# Questions for a Two-Helix Binder on a Zinc-Ribbon Protein

The surface to be covered is mostly helical, edged by loops and a few strand residues. It is mixed in character: a broad tryptophan and several small greasy side chains lie among acidic groups, with prolines and a tyrosine in the loops. It belongs to a zinc-ribbon domain-containing protein from the Mycobacterium simiae complex. Every structure and every outcome below is a computer prediction; none has been tested in the laboratory.

The target's sequence: MSTEQPSDGNSLVDQYPEIAWEWDSKLNHPLTANMITPGSKRKVGWVCSTCEHKWQARVNSRTRGGHRCPACGRRAAGKAKSAPRPGESLAEMLPEVAAEWHPTLNGDLTPYDVGISSNKRVWWLCRSCGNEWQIQVSNRRHGAACKKCASKAMTIPKPGNG

The starting binder, a minibinder of 67 residues: NSYEKRLLAQLERMLRQFRRMMKDMKKNGASPEAMEEAALKYLILQRMKQKLMKARAERKAREAAQQ

Backbone model:
Amino acid sequence: MSTEQPSDGNSLVDQYPEIAWEWDSKLNHPLTANMITPGSKRKVGWVCSTCEHKWQARVNSRTRGGHRCPACGRRAAGKAKSAPRPGESLAEMLPEVAAEWHPTLNGDLTPYDVGISSNKRVWWLCRSCGNEWQIQVSNRRHGAACKKCASKAMTIPKPGNG
Amino acid sequence: NSYEKRLLAQLERMLRQFRRMMKDMKKNGASPEAMEEAALKYLILQRMKQKLMKARAERKAREAAQQ
Repeated sequence: MSTEQPSDGNSLVDQYPEIAWEWDSKLNHPLTANMITPGSKRKVGWVCSTCEHKWQARVNSRTRGGHRCPACGRRAAGKAKSAPRPGESLAEMLPEVAAEWHPTLNGDLTPYDVGISSNKRVWWLCRSCGNEWQIQVSNRRHGAACKKCASKAMTIPKPGNG
Repeated sequence: NSYEKRLLAQLERMLRQFRRMMKDMKKNGASPEAMEEAALKYLILQRMKQKLMKARAERKAREAAQQ
């Protein structure tokens, strides 16, 4: 345990445990979330508990400023601006690929919110082995698949272009 | 109220999961750094639970005082 802890009850962990959960321990080493107060202006690393995006922000911007993961924010904004036309969503055009859309790591973004050519990097969950990975939607359209399943066998000719 | 009950149940499950994981990590010779990270995560979950339970207790005390 580090000897540089705030007094009891005053640490980020004590007052904002939900934010402390997102502390990037590897980047911030040797500083830990129980060594810092919520009002600190120190810029530290974070890992989003929803999408695993890494970013840096001052502690007080997270606590008092209420700032959250910027990637989740961009995804929400892009969802509104780049919605596919009716019938052209990933879910509608490539349902087998959409079935591997990660259920929890993509925030508010769903397979109905992107087209098959989207450049958005999103999280996938392999139905065969449970591997979780992130790649662009367009790469999945072109046959990119779970790396763990692919590494177990030689790649066989991919399905035709869709 | 039903949201609070579901969240409390989830936190209790996570605390049990982390206790089991840390016991297994210790038996398997996990590095001190891995043990410290797990212990900090466990502490964070305890604080989440404590915060929720404090809010519930304060609500019940107000209700009792109002009779």

In the starting model, the binder's second helix does much of the work. Its Ile44 lies against the target's Val13, Pro17, Ala20 and Trp21, while its Arg47 and Lys51 form salt bridges with the target's Asp14 and Glu18. From the first helix, Met14 and Phe18 also reach Trp21. This design is our first template, and each mutant is compared with the template of its moment.

## 1. Met14→Ala

Met14, on the binder's first helix, packs against the target's Trp21. What happens if we trim it to alanine, keeping the helix but losing most of the side chain?

Very little: the mutant ranks level with the template, which stays in place. Ala14 has no steady contact with the target. Presumably the other residues around Trp21 cover it well enough that one flexible side chain can be spared.

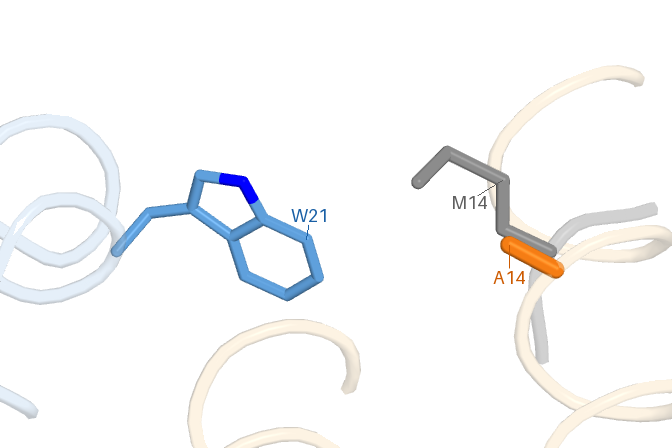
Met14→Ala in close-up, with the old side chain gray, the new one orange and the target's Trp21 blue. Each close-up shows one of several predicted models, with close polar atoms joined by dashes; the description keeps to bonds found in a majority of the models.

## 2. Arg6→Ala/Leu7→Arg

Two neighbors near the start of the first helix change together. Neither Arg6 nor Leu7 has a steady contact with the target. Can mutations at two idle positions matter?

They can. The mutant ranks better and becomes the new template. Yet the new side chains do little themselves: Ala6 grazes the target's Ala99, and Arg7 grazes Pro103. The larger change is a shift of the whole pose, after which the binder's Asn1 hydrogen-bonds to the backbone of Ala91 and packs on Pro95, and Ser2 hydrogen-bonds to Glu96. Lys51 gives up a hydrogen bond to the backbone of Gln15. Because the mutations came as a pair, neither can claim the gain.

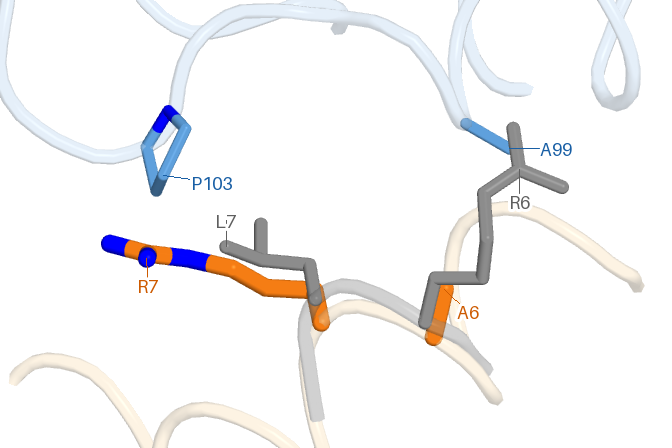
Arg6→Ala and Leu7→Arg, with the old binder laid onto the new pose, near the target's Ala99 and Pro103.

## 3. Lys41→Leu

In the template, Lys41 on the second helix packs on the target's Trp21 and also hydrogen-bonds to that residue's backbone. Would leucine, greasier and uncharged, suit a tryptophan better?

The prediction says no: the mutant ranks worse, and the template is kept. Leu41 still packs on Trp21, but it cannot form the hydrogen bond. That loss is a likely reason, since small gains elsewhere, such as Glu37 hydrogen-bonding to the target's Ser25, do not make up the difference.

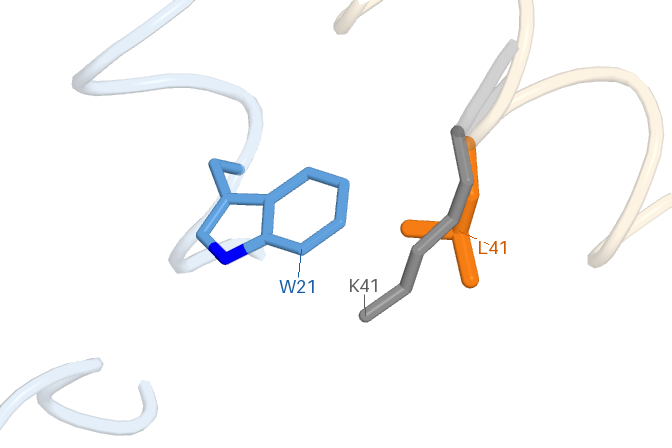
Lys41→Leu beside the target's Trp21.

## 4. Leu40→Trp

Leu40, also on the second helix, lightly touches a ring of target residues: Val13, Trp23, Ser25, Thr32, Ala33 and Asn34. Could a large aromatic side chain turn those light touches into firm ones?

Predicted affinity is far lower, so the mutation is not carried forward. Trp40 packs on Ala33 alone. The probable trouble is size: the space that lets leucine touch many neighbors seems not to accommodate a much bulkier group.

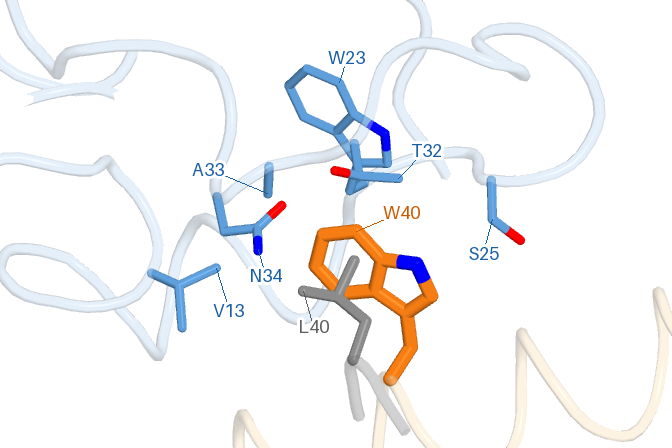
Leu40→Trp among the target's Val13, Trp23, Ser25, Thr32, Ala33 and Asn34.

## 5. Ala6→Ile

We return to position 6, where the template's alanine only grazes the target's Ala99. What does a larger greasy side chain do here?

This mutant ranks better, and isoleucine enters the template. Ile6 packs on Ala99 and also on Arg127, in a nearby loop. The inference is simple: more nonpolar surface at this spot gives the helix something to hold.

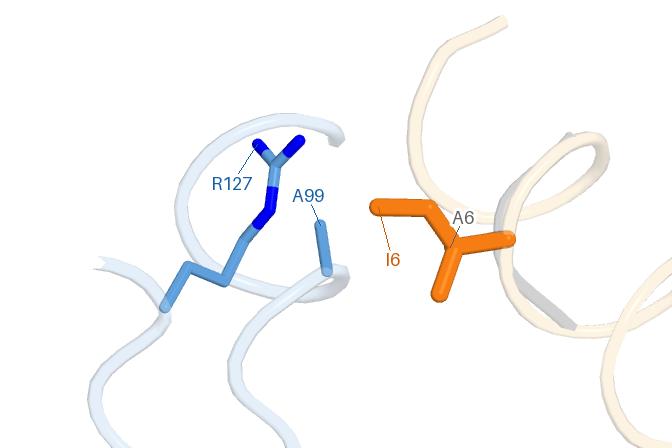
Ala6→Ile beside the target's Ala99 and Arg127.

## 6. Ser2→Leu

Ser2 sits in the loop before the first helix. It hydrogen-bonds to the target's Glu96 and to the backbone of Pro95 and Glu96. If greasy contact helps at position 6, does it help here too?

It makes no real difference; the mutant ranks about even, and serine stays. Leu2 packs on Glu96 and Ala99, so hydrogen bonds are exchanged for nonpolar contact. The two probably come close to canceling out.

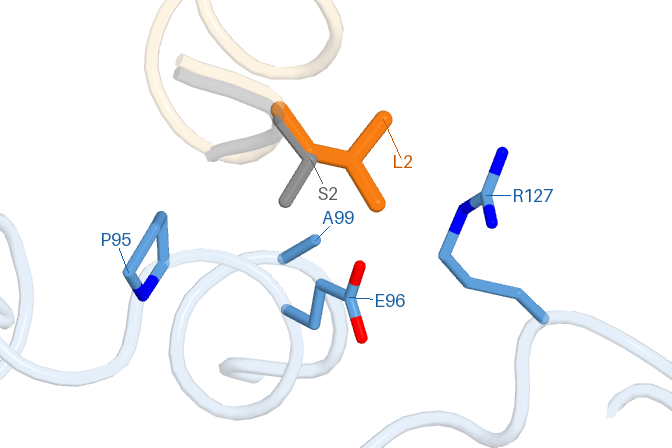
Ser2→Leu near the target's Pro95, Glu96, Ala99 and Arg127.

## 7. Ala39→Ser

Ala39 lies on the second helix and has no steady contact with the target. Should a small polar replacement be noticed at all?

It hardly is. The mutant and the template rank about the same, and the template goes on unchanged. Ser39 has no steady contact either, so the interface has little reason to respond.

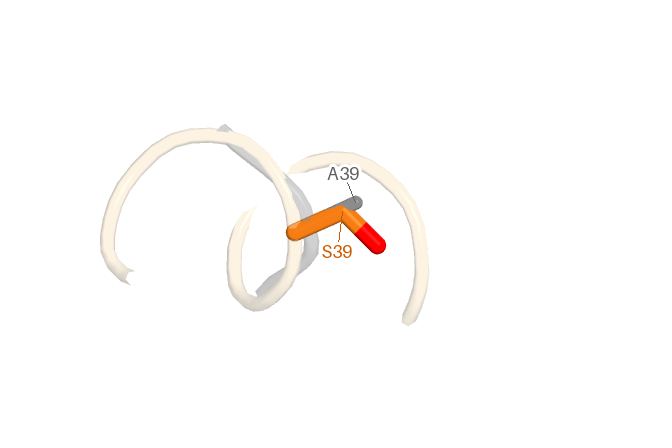
Ala39→Ser, at a position with no target residue close enough to be drawn.

## 8. Glu37→Lys

Glu37, near the beginning of the second helix, packs on the target's Ser25. What if its negative charge becomes positive while its reach stays long?

The mutant ranks worse, and glutamate remains. Lys37 packs on Ser25 just as Glu37 does, so the contacts alone do not explain the drop. The reversed charge is a reasonable suspect, because the target has a lysine, Lys26, right beside that serine.

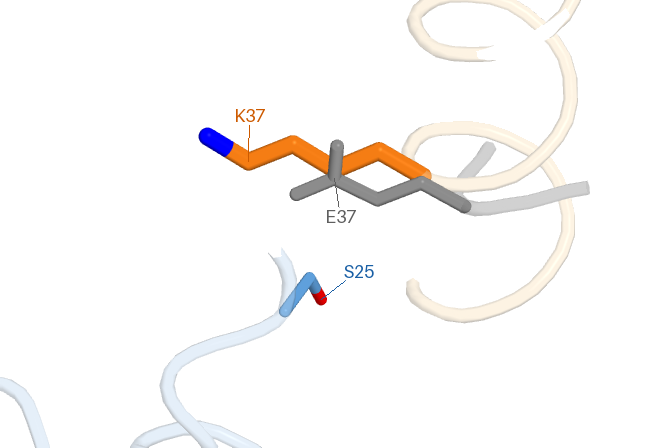
Glu37→Lys beside the target's Ser25.

## 9. Glu37→Arg/Leu40→Phe

Now two positions on the second helix change at once. Glu37 packs on the target's Ser25, and Leu40 packs on Asn34. Might arginine and a more modest aromatic succeed together?

Predicted affinity falls far below the template's, which is retained. Phe40 actually gains neighbors, packing on Val13, Thr32, Ala33 and Asn34. Arg37 packs on Ser25 and Lys26, but brings its positive charge close to that lysine, and Arg47 no longer packs on Asp14. The like charges may contribute, though the pair cannot tell us how much each mutation costs.

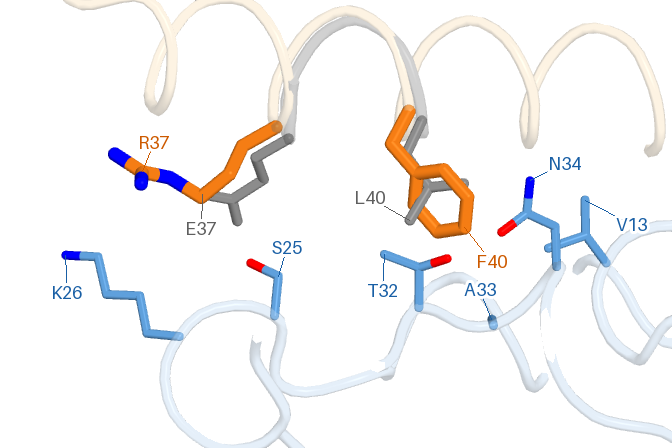
Glu37→Arg and Leu40→Phe near the target's Val13, Ser25, Lys26, Thr32, Ala33 and Asn34.

## 10. Lys41→Trp/Met48→Tyr

Lys41 packs on the target's Trp21 and hydrogen-bonds to its backbone; Met48, farther along the same helix, packs on Pro17, Glu18 and Trp21. What if both become large aromatics facing this tryptophan?

The mutant ranks far worse, leaving the template where it was. The model does not place either new side chain reliably, so there are no contacts to interpret. We can say that the pair is disfavored, but not which member is to blame or why.

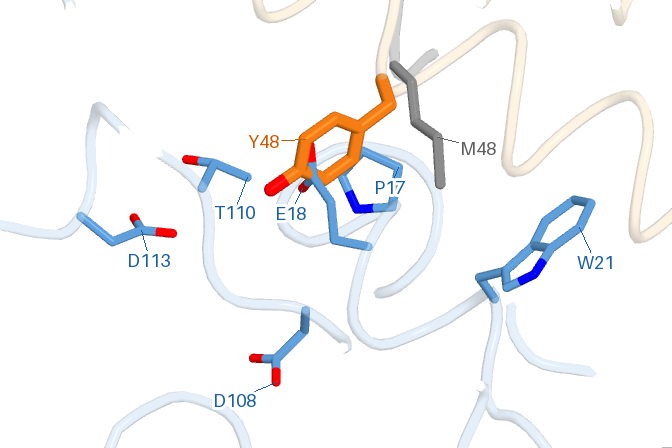
Met48→Tyr, with the mutant laid onto the earlier design's pose, near target residues including Pro17, Glu18 and Trp21.

## 11. Lys41→Gly

Here position 41 is tested alone again. Its lysine still packs on the target's Trp21 and hydrogen-bonds to the backbone there. How much is lost if the side chain disappears?

Enough to notice: the mutant ranks worse, and lysine is kept. Gly41 only grazes Trp21. With no side chain, it can supply neither the packing nor the hydrogen bond, which probably accounts for the result.

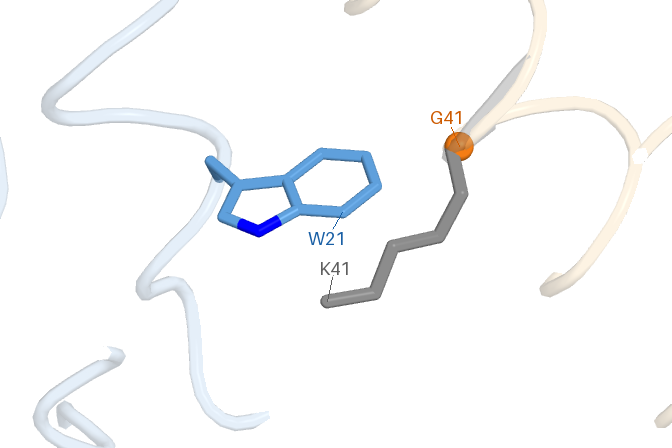
Lys41→Gly beside the target's Trp21.

## 12. Lys51→Pro

Lys51, well along the second helix, packs on the target's Pro17 and forms a salt bridge with Glu18. Can proline stand in for it?

Predicted affinity is lower, and the mutation is dropped. Pro51 has no steady contact with the target. Arg7 picks up a salt bridge with Glu18, but contacts made by Asn1 and Ser2 at the other end of the interface are lost. A likely cause is that proline fits poorly in the middle of a helix.

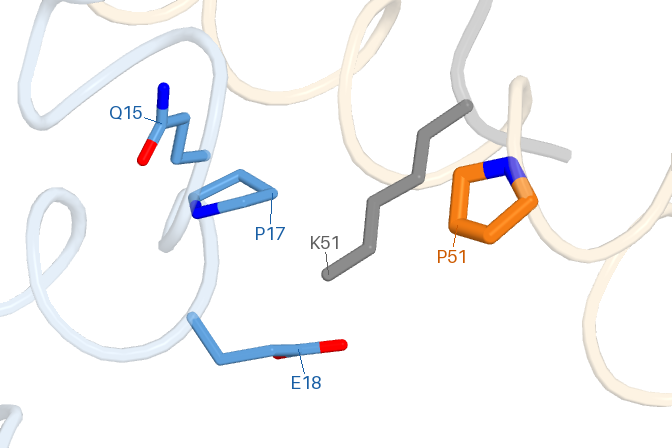
Lys51→Pro near the target's Gln15, Pro17 and Glu18.

## 13. Glu4→Gly

Glu4, early in the first helix, hydrogen-bonds to the target's Tyr112. What if we remove its side chain altogether?

The mutant ranks worse than the template, which is left as it is. Gly4 has no steady contact, and the pose shifts. Asn1 loses its hold on Ala91 and Pro95, and Ser2 its hydrogen bond to the backbone of Glu96, while Lys51 gains one to the backbone of Gln15. Losing the link to Tyr112 plausibly matters, though the shift blurs the picture.

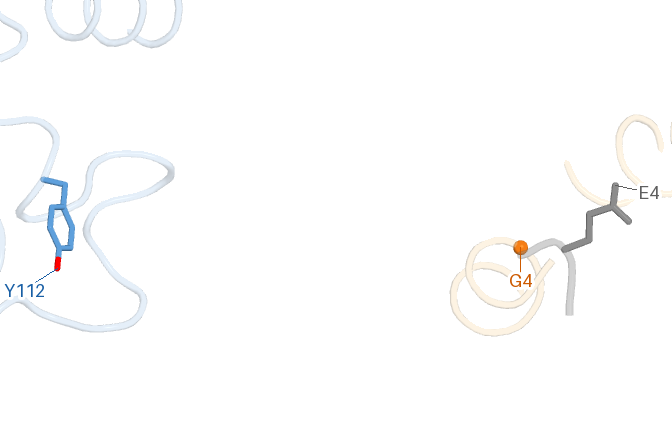
Glu4→Gly near the target's Tyr112.

## 14. Arg7→Leu/Ala55→Val

Arg7 on the first helix grazes the target's Pro103, and Ala55 on the second packs on Tyr112. Both now become greasy, branched residues. Is extra nonpolar surface welcome at these sites?

Not as a pair: the mutant ranks far worse, and neither mutation is adopted. Leu7 packs more firmly on Pro103, yet Val55 loses its steady contact with Tyr112. Hydrogen bonds from Ser2 to the backbone of Glu96 and from Lys41 to the backbone of Trp21 vanish as well. The blame cannot be divided from this test alone.

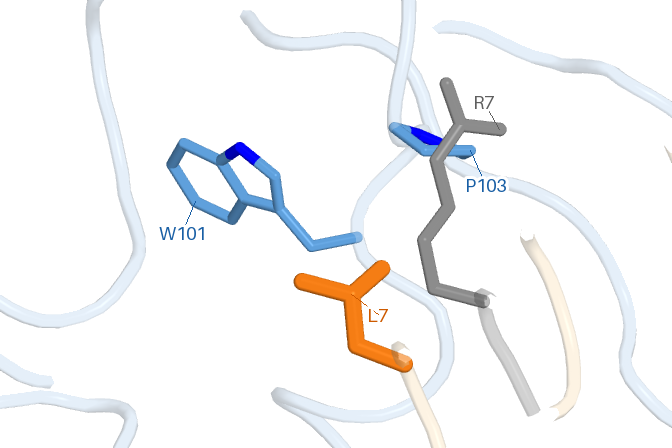
Arg7→Leu near the target's Trp101 and Pro103.

## 15. Glu4→Ser

Glu4 is back in the template, hydrogen-bonding to the target's Tyr112. Serine is polar too, but shorter and uncharged. Is being polar enough?

It seems not, since the mutant ranks worse and glutamate holds its place. Ser4 makes no steady contact, and the contacts of Asn1 and Ser2 are lost much as they were with glycine. Serine is probably too short to replace the lost hydrogen bond.

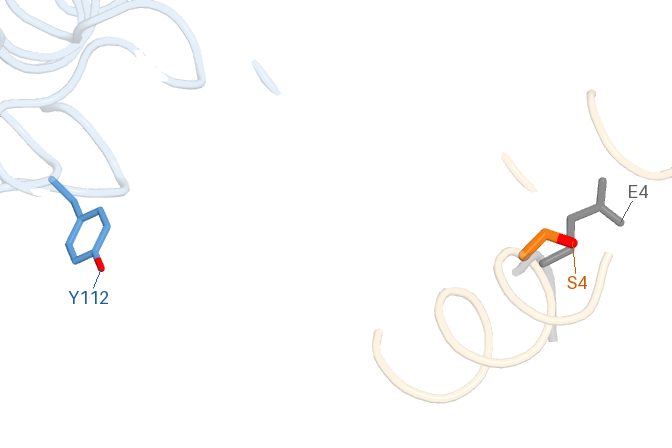
Glu4→Ser near the target's Tyr112.

## 16. Glu4→Ile

One more candidate for position 4: isoleucine, which has bulk but no polar group. Could it pack where glutamate hydrogen-bonds to Tyr112?

This mutant ranks far worse, and the template survives again. Ile4 finds no steady contact, the pose shifts, and the contacts of Asn1 and Ser2 disappear. A nonpolar side chain cannot replace the hydrogen bond, but that holds for glycine too, so the contacts do not explain why the drop is larger here.

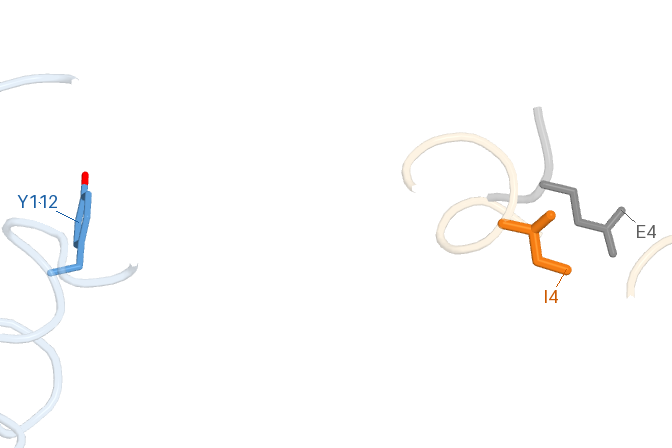
Glu4→Ile near the target's Tyr112.

## 17. Gln10→Gly

Gln10, on the first helix, packs on the target's Pro103. Glycine would give up that side chain and can loosen a helix. Is this another loss?

The mutant ranks better and becomes the template. Gly10 merely grazes Pro103 and Leu125, but the pose shifts: Tyr3 now packs on Trp101 and Thr110, and Ile6 on Ala98. The earlier contacts of Asn1 and Ser2 are given up. Perhaps the smaller residue lets the first helix settle differently, with aromatic and greasy contacts replacing polar ones.

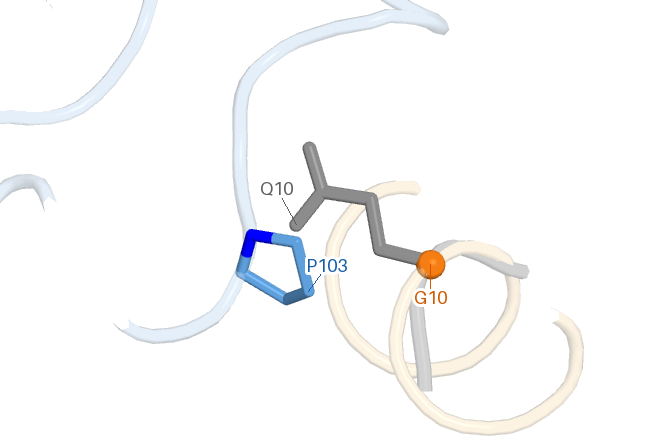
Gln10→Gly, with the old binder laid onto the new pose, near the target's Pro103.

## 18. Arg7→Leu

In this new pose Arg7 does much more than before. It forms a salt bridge with the target's Glu18, hydrogen-bonds to the backbone of Pro103 and packs on that proline. Does leucine, now tested alone, do as well?

It ranks worse, so arginine stays. Leu7 keeps the packing on Pro103 but loses the salt bridge and the hydrogen bond. Ser2 gains a hydrogen bond to Tyr112, while Tyr3 no longer packs on Trp101, nor Met48 on Glu18. The lost charge pairing is the likeliest cause.

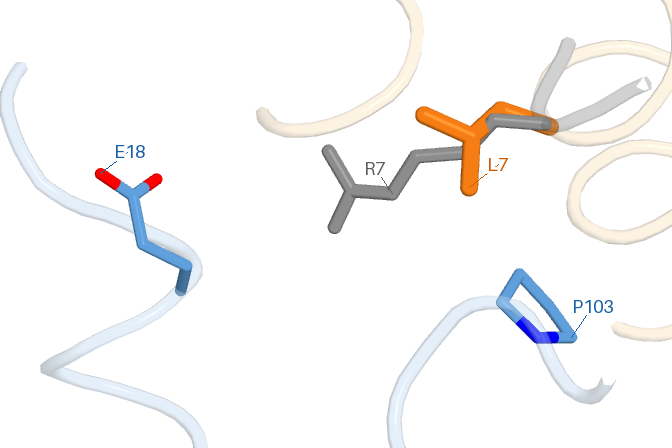
Arg7→Leu near the target's Glu18 and Pro103.

## The design that remains

The best design overall is therefore the Gln10→Gly mutant, which also carries Ile6 and Arg7. It ranks far better than the starting design, and its interface is predicted with confidence.

The final binder: NSYEKIRLAGLERMLRQFRRMMKDMKKNGASPEAMEEAALKYLILQRMKQKLMKARAERKAREAAQQ

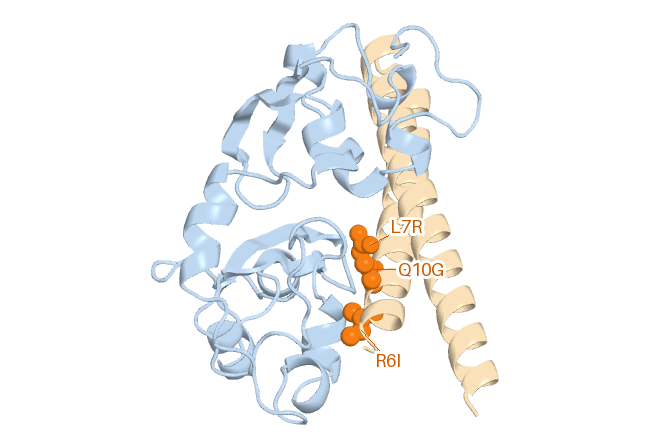
The whole final complex, with the target pale blue, the binder pale orange and the side chains that differ from the start shown as orange spheres.

## What this target wants from a binder

The predictions favor a second helix that meets the target's Val13, Pro17, Ala20 and Trp21 with greasy side chains, as Leu43, Ile44 and Met48 do, while Arg47 pairs with Asp14. Most of that core was never tested singly, so its importance is read from the model. At position 40 they favor leucine: tryptophan ranks far worse, and phenylalanine does too, though only alongside a second mutation. Position 41 wants a lysine, which can both pack on Trp21 and hydrogen-bond to its backbone. Position 37 is best left as glutamate, since positive replacements near Lys26 fare badly, and proline is best avoided at position 51.

On the first helix, position 6 favors isoleucine over alanine, and position 7 favors arginine, which can reach both Glu18 and Pro103. Glycine at position 10 helps, apparently through the pose rather than its own contacts. Glutamate beats glycine, serine and isoleucine at position 4, but that was learned before the last shift in pose, and its bond to Tyr112 is not among the final contacts. Positions 2, 14 and 39 tolerated the one change each received.

The broader lesson is to match each side chain to its neighbors. More contact is not always better: a greasy group that packs well can still cost more than it brings if it displaces a charge or a hydrogen bond.